The target was an ankyrin repeat protein from an unclassified Nitrospira, possibly just one domain of it. The site was a helical surface with a hydrophobic patch flanked by charged residues, and the binder was a 113-residue nanobody, numbered here sequentially along its chain. Every structure and binding outcome below was predicted, not measured.

Target: MAGDTTGARQSVSGIANRSYLREAWQTILFVAAGHRDVQGVKDTIVSCPDQSLLRCHAYRDIPLDFLKDGNLAGAVEIAQTMGDCGGLPLLLIVVYLMDKGDLVRARETLPHIADDGIRTFILNMMDERQEKDRDRPDTSHP

Starting nanobody: QVQLQESGGGLVQAGGSLRLSCAASGNTLSDTTIGWYRQAPGKEREFVAAISRRSSTLYADSVKGRFTISRDNAKNTVYLQMNSLKPEDTAVYYCASNFHPYWGQGTQVTVSS

The two are predicted to dock like this:
Amino acid sequence: MAGDTTGARQSVSGIANRSYLREAWQTILFVAAGHRDVQGVKDTIVSCPDQSLLRCHAYRDIPLDFLKDGNLAGAVEIAQTMGDCGGLPLLLIVVYLMDKGDLVRARETLPHIADDGIRTFILNMMDERQEKDRDRPDTSHP
Amino acid sequence: QVQLQESGGGLVQAGGSLRLSCAASGNTLSDTTIGWYRQAPGKEREFVAAISRRSSTLYADSVKGRFTISRDNAKNTVYLQMNSLKPEDTAVYYCASNFHPYWGQGTQVTVSS
Repeated sequence: MAGDTTGARQSVSGIANRSYLREAWQTILFVAAGHRDVQGVKDTIVSCPDQSLLRCHAYRDIPLDFLKDGNLAGAVEIAQTMGDCGGLPLLLIVVYLMDKGDLVRARETLPHIADDGIRTFILNMMDERQEKDRDRPDTSHP
Repeated sequence: QVQLQESGGGLVQAGGSLRLSCAASGNTLSDTTIGWYRQAPGKEREFVAAISRRSSTLYADSVKGRFTISRDNAKNTVYLQMNSLKPEDTAVYYCASNFHPYWGQGTQVTVSS
């Protein structure tokens, strides 16, 4: 059954060897991502019994891949599902949108960012970008 | 396009300190966000720290309280001060503008136990 990750997730739950377990969960995740299956990616993240098996660095780009395919909502949903790992992906989504000049969607993404440090950093970048784009001297700036 | 060069890496004992430099040529750093990243052998590249145009900062949880990013626009340079180094900080460190995927050669940091 190509592309069906539900049965694979159930089979993996019985694996005791941690190296094989990590590899199996990563494979399931990347298969779902390769099929652009938002729900499959989210279900895989939620079903994984140990967050150390889903090392944040290995999965950082998955939400951005969905965004580049035109699915902002899916990208955000996946990043939010990543828990503590999702903060950097949400930052990358906002940076990508800002680089494309889509400040409206960048601002619409901001409420989904729970980490205060990341949100503050993004807000500062947005303010700095708007200041630069006005092409106007601002003598009130330090 | 900003061309960035990393320097300041080396061998240091655990608990020690290093300061990395990210120097720009061509364009000024004052108009860009600069980030530091690292890649250990056999691992994916990971975010370390970033500094915005007006010096707002962001740190990965693994380095908070130990690393400090700063910028000196007069010298067109961004610094990463790394204190209380641990063996797990061993990696090639890269700087990049605006979270851009372009990567230079980096600078090697090796922390011995």

Initially, the binder's CDR2 lay against the target's Phe121, Asn124 and Glu128, CDR3 covered its Leu91, Leu92 and Val95, and the framework reached His57, Arg60 and Leu88. Each variant was compared with its parent, the best design up to then. The changed residues are always the binder's, and the partners they touched are the target's.

The first variant had tryptophan in place of Ile51 and methionine in place of Leu58, both in CDR2. Ile51 had grazed Phe121, while Leu58 had rested on Ile118 and Phe121. Computed against the parent, this was strongly negative for binding. No reliable pose emerged, so neither change could be singled out.

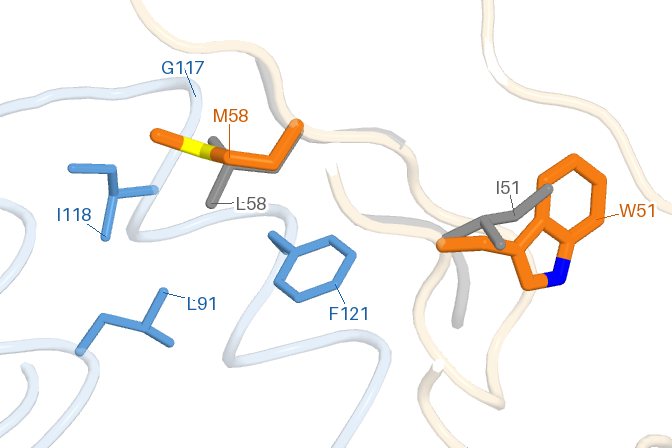
Trp51 and Met58 overlaid on the parent's pose near Ile118 and Phe121, with old side chains gray, new ones orange and target residues blue. These views use one predicted model apiece and draw its polar contacts as dashes; the text goes by what most predictions agree on, which may be fewer bonds.

Next came glycine in place of both Thr57 (CDR2) and Asn98 (CDR3), which had brushed Phe121 and the Val95/Asp99 region, respectively. With these changes, the binder was predicted to underperform the parent badly. It had no convincing placement, perhaps because glycine loosened the loops.

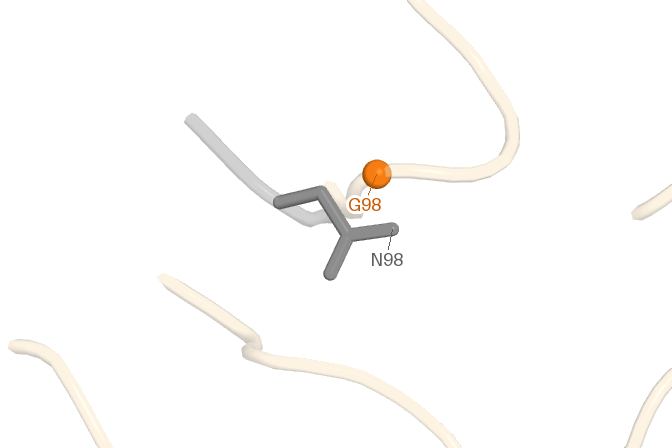
Glycine in place of Asn98, overlaid on the parent's pose, with no target residue near enough to draw.

Proline in place of Thr33 (CDR1) came with alanine in place of Ser56 (CDR2). Both old residues had contacted Phe121, and Ser56 had also hydrogen-bonded to Asn124. The target was predicted to be held more tightly, and this became the parent. Pro33 made no consistent contact. Ala56 sat against Phe121 and Asn124 and gained a backbone hydrogen bond to Glu128, while Arg54 lost its own. A stiffer CDR1 or a snug methyl group could have helped, but the two were not separated.

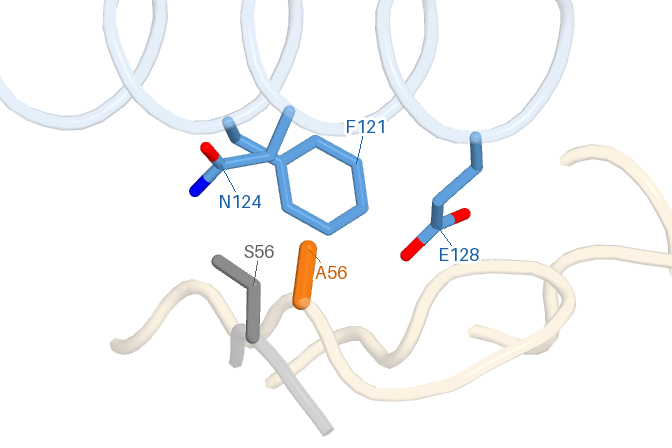
Alanine in place of Ser56, with Phe121, Asn124 and Glu128.

Lysine in place of Arg54 altered a CDR2 residue that had leaned on Glu128 and formed a salt bridge with Glu131. The computed outcome was flat for binding, and the parent stayed. Lys54 lacked the bridge but hydrogen-bonded to Glu128 through its backbone. Keeping a positive charge near these glutamates may have been enough.

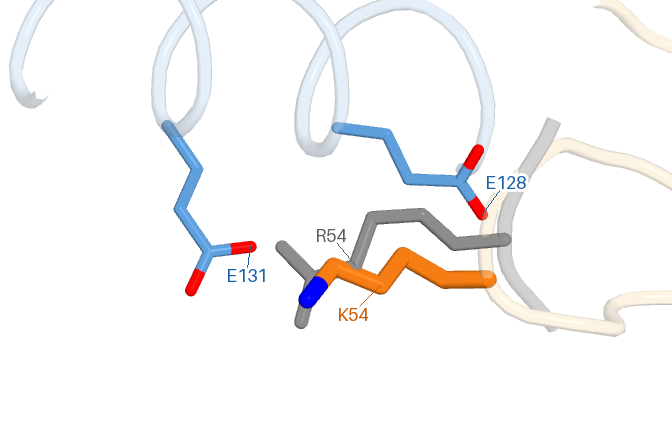
Lysine in place of Arg54, with Glu128 and Glu131.

Lysine in place of Leu58 changed a side chain now nestled against Gly117, Ile118 and Phe121. This binder fell far short of the parent in the prediction, without a dependable pose. Burying a charge against that nonpolar patch was probably too costly.

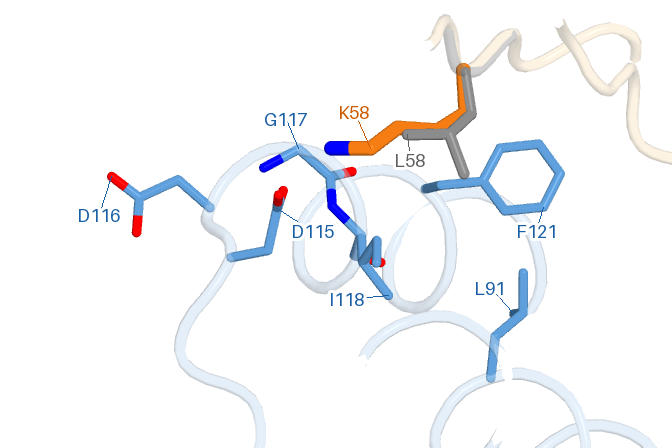
Lysine in place of Leu58, overlaid on the parent's pose near Gly117, Ile118 and Phe121.

Tryptophan in place of Asp31 (CDR1) was paired with arginine in place of Ala50 (CDR2). Asp31 had formed a salt bridge with Lys132, and Ala50 had just reached Phe121. The modelled hold on the target was much weaker, and the placement uncertain. Either the lost charge pair or a bulky cation beside Phe121 could have been responsible.

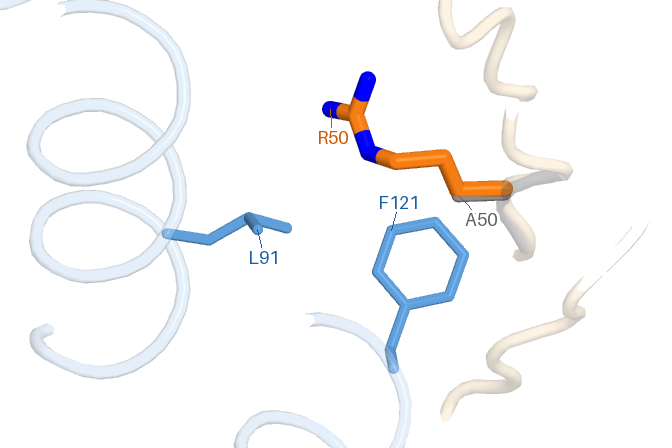
Arginine in place of Ala50, overlaid on the parent's pose near Leu91 and Phe121.

Asparagine in place of Arg54 and tyrosine in place of Leu58 altered the contacts with Glu128 and Glu131 and with the Ile118/Phe121 patch. The computed result was heavily negative for binding. No pose was trustworthy, and I suspect crowding by the tyrosine, lost charge, or both.

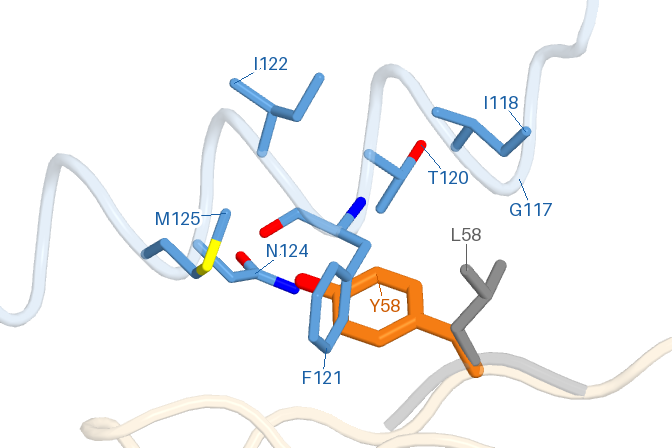
Tyrosine in place of Leu58, overlaid on the parent's pose near Ile118, Phe121 and Asn124.

Serine in place of Arg54, on its own, shortened the side chain that had reached Glu131. The binder was predicted to underperform the parent. Ser54 hydrogen-bonded to Asn124 and Glu128, and Ser52 to Asn124, but the salt bridge vanished and Phe99 left Phe121. Extra hydrogen bonds apparently did not replace a long, positive side chain.

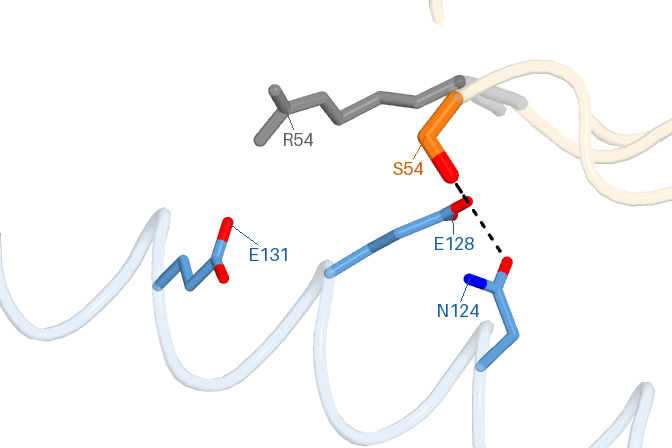
Serine in place of Arg54, with Asn124, Glu128 and Glu131.

Another variant had asparagine in place of Ala56, which had sat on Phe121 and Asn124, and serine in place of Asn98, which had skimmed Leu92, Val95 and Asp99. The predicted grip was far weaker. Asn56 hydrogen-bonded to Glu128, but both it and Phe99 lost Phe121, with Phe99 now touching Asp99. Ser98 only grazed Leu92 and Val95. Poorer coverage of Phe121 may have contributed.

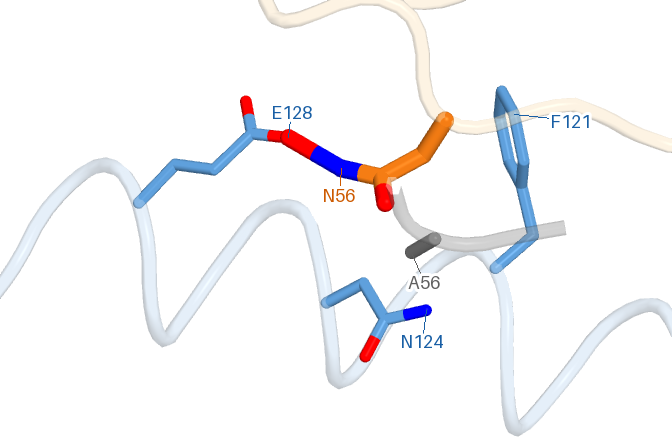
Asparagine in place of Ala56, with Phe121, Asn124 and Glu128.

Asparagine in place of Phe99 removed the CDR3 ring that had covered Leu91, Leu92, Val95 and Phe121. Computed against the parent, it was neutral for binding and was not kept. Asn99 hydrogen-bonded to the target's Asp99, Asp31 settled against Lys132, and Arg54 regained its backbone bond to Glu128. These gains may have offset the lost hydrophobic packing.

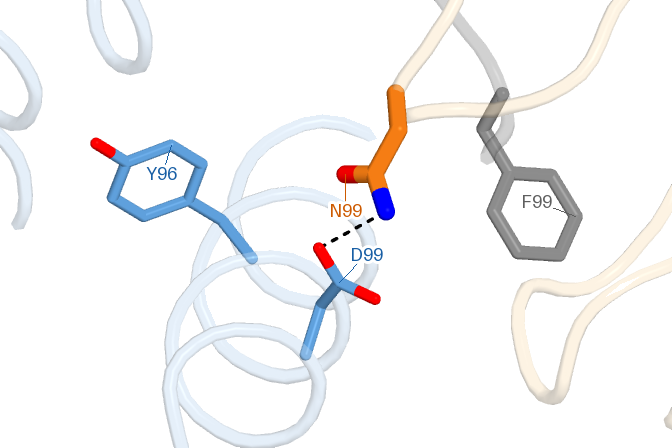
Asparagine in place of Phe99 near the target's Tyr96 and Asp99, with the parent overlaid on the new pose.

Methionine in place of Ala56 and aspartate in place of Thr57 changed neighbors that had both touched Phe121, the threonine only lightly. The binder did far worse than the parent in the prediction and found no credible pose. Added bulk or added negative charge might explain it.

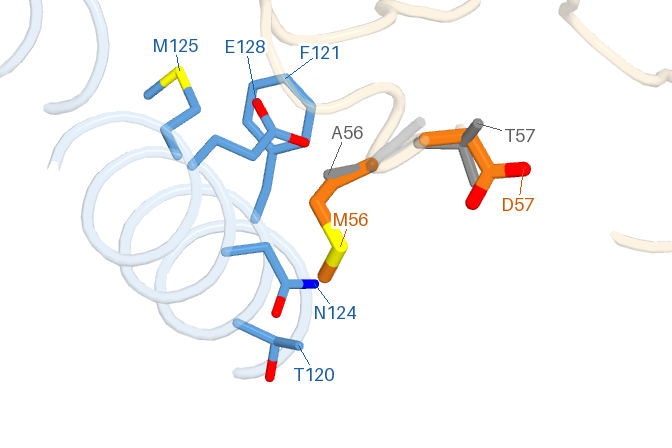
Met56 and Asp57 overlaid on the parent's pose near Phe121, Asn124 and Glu128.

Asparagine in place of Ala56 then appeared alone, again replacing the methyl group against Phe121 and Asn124. The target was expected to be held more weakly. Asn56 hydrogen-bonded to Asn124 and Glu128, and Arg54 recovered its backbone bond, yet position 56 lost Phe121. A small residue seemed to fit better. The drop was milder than with Ser98 present, suggesting that change had done additional harm.

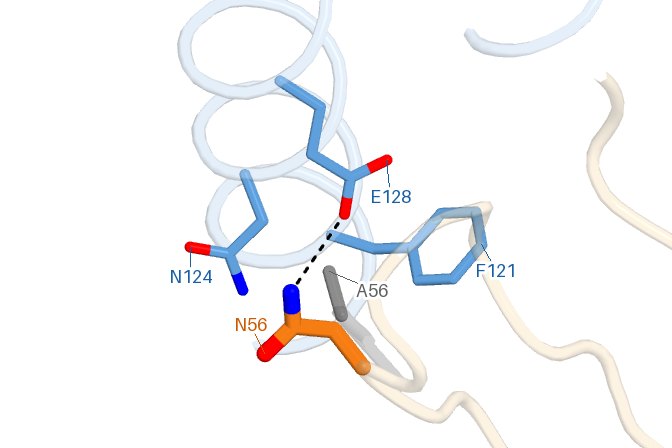
Asparagine in place of Ala56 as a lone change, with Phe121, Asn124 and Glu128.

Leucine in place of Phe99 put a smaller hydrophobe where the ring had met Leu91, Leu92, Val95 and Phe121. The computed outcome was positive for binding, making this the new parent. Leu99 kept only Leu91 and Val95, but Glu44 now touched Ala58, Arg45 formed a salt bridge with Asp61, and Asn98 lay against Asp99. Leucine may have let the binder seat better while retaining nonpolar contact that asparagine had given up.

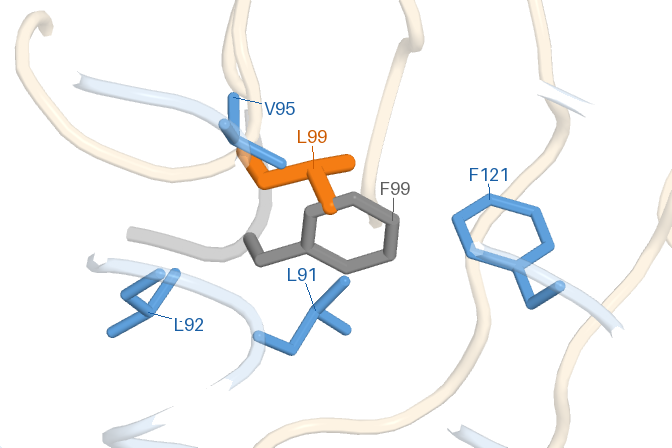
Leucine in place of Phe99, with Leu91, Leu92, Val95 and Phe121.

Threonine in place of Ile51 came with aspartate in place of Ser52. Ile51 had brushed Phe121, while Ser52 had rested on it and hydrogen-bonded to Glu128. The binder was predicted to trail the parent by a wide margin, with no settled pose. Aspartate could have repelled Glu128, though threonine might also have disturbed the nanobody's own packing.

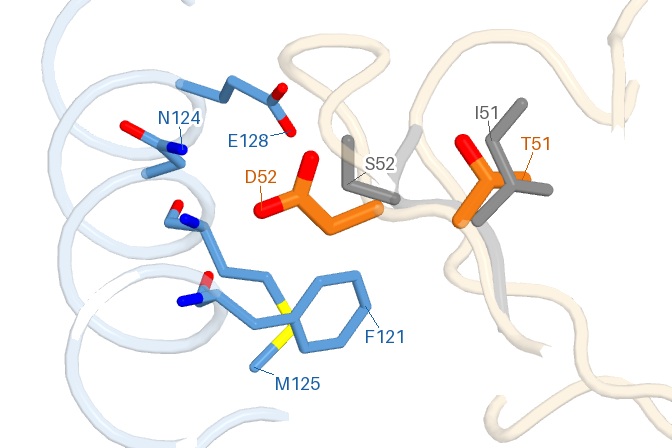
Asp52 and Thr51 overlaid on the parent's pose near Phe121, Asn124 and Glu128.

Arginine in place of Leu58 again altered the contact with Gly117, Ile118 and Phe121. The modelled hold was far weaker, and no reliable pose remained. As with lysine, a long, charged side chain probably suited this patch poorly.

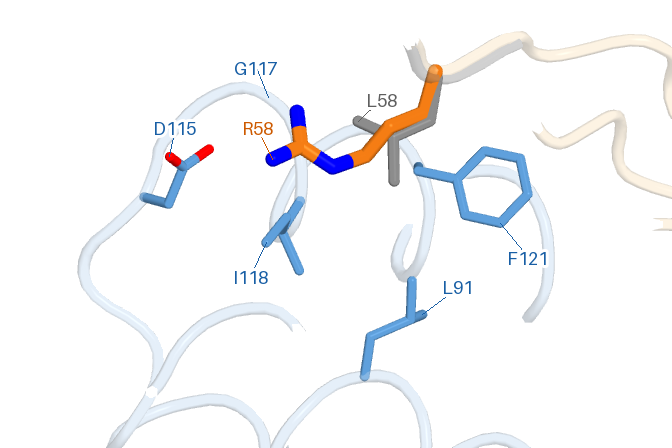
Arginine in place of Leu58, overlaid on the parent's pose near Gly117, Ile118 and Phe121.

Glutamine in place of Arg53 (CDR2) accompanied serine in place of Leu58. Arg53 had lain against Glu128 and Lys132, bonding to Glu128 through its backbone, and Leu58 had covered Ile118 and Phe121. Computed binding was sharply worse, with the placement unresolved. Serine likely left the patch uncovered, although the lost arginine could also have mattered.

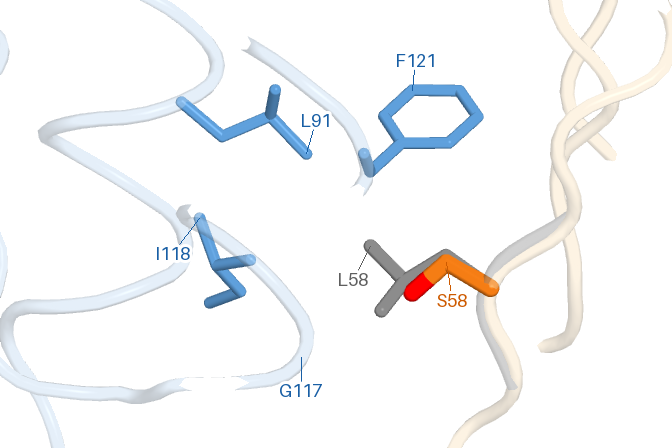
Serine in place of Leu58, overlaid on the parent's pose near Ile118 and Phe121.

Tryptophan in place of Ile51 and methionine in place of Thr57 enlarged residues that had only grazed Phe121. This binder was predicted to fall well below the parent and had no convincing pose. Such light contacts did not explain the loss, though the bulk may have distorted CDR2.

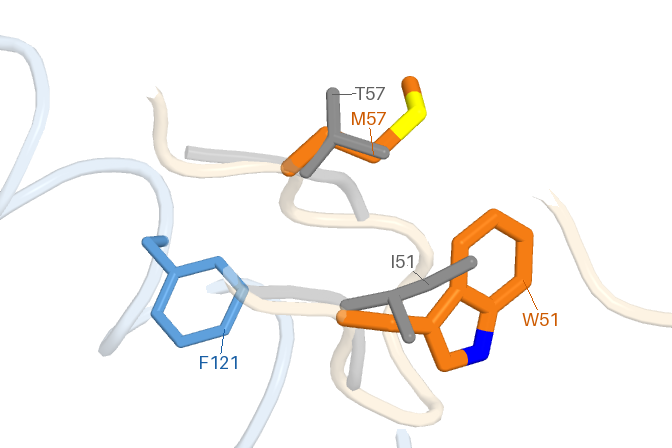
Trp51 and Met57 overlaid on the parent's pose near Phe121.

The best design overall carried Pro33, Ala56 and Leu99. It was predicted to bind far better than the start, with moderate confidence in its interface, where Pro33 now touched Met125.

Final nanobody: QVQLQESGGGLVQAGGSLRLSCAASGNTLSDTPIGWYRQAPGKEREFVAAISRRSATLYADSVKGRFTISRDNAKNTVYLQMNSLKPEDTAVYYCASNLHPYWGQGTQVTVSS

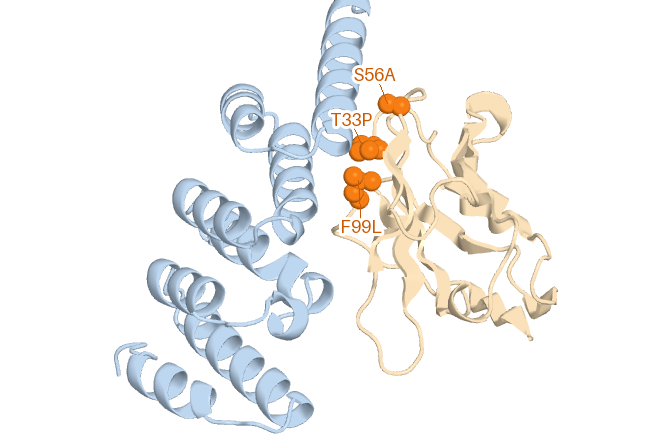
The final complex, with the target pale blue, the binder pale orange and the changed side chains as orange spheres.

The predictions favored covering the target's Phe121 with small residues at binder positions 50, 52 and 56, plus Leu58 against Gly117 and Ile118. Every variant replacing Leu58 fared far worse, although only lysine and arginine were tried alone. Position 54 preferred arginine or lysine near Glu128 and Glu131, and position 99 did best with leucine against Leu91 and Val95.

Around that core, the favored design kept binder Asp31 paired with Lys132, Arg45 with Asp61, Arg53 against Glu128 and Asn98 bonded to Asp99, though none was tested in isolation. The predictions argued against charge at position 58 and against trading contact with Phe121 for extra hydrogen bonds at position 56. More tentatively, since those changes came in pairs, they discouraged bulk at 50, 51 and 57, glycine at 57 and 98, and aspartate near Glu128.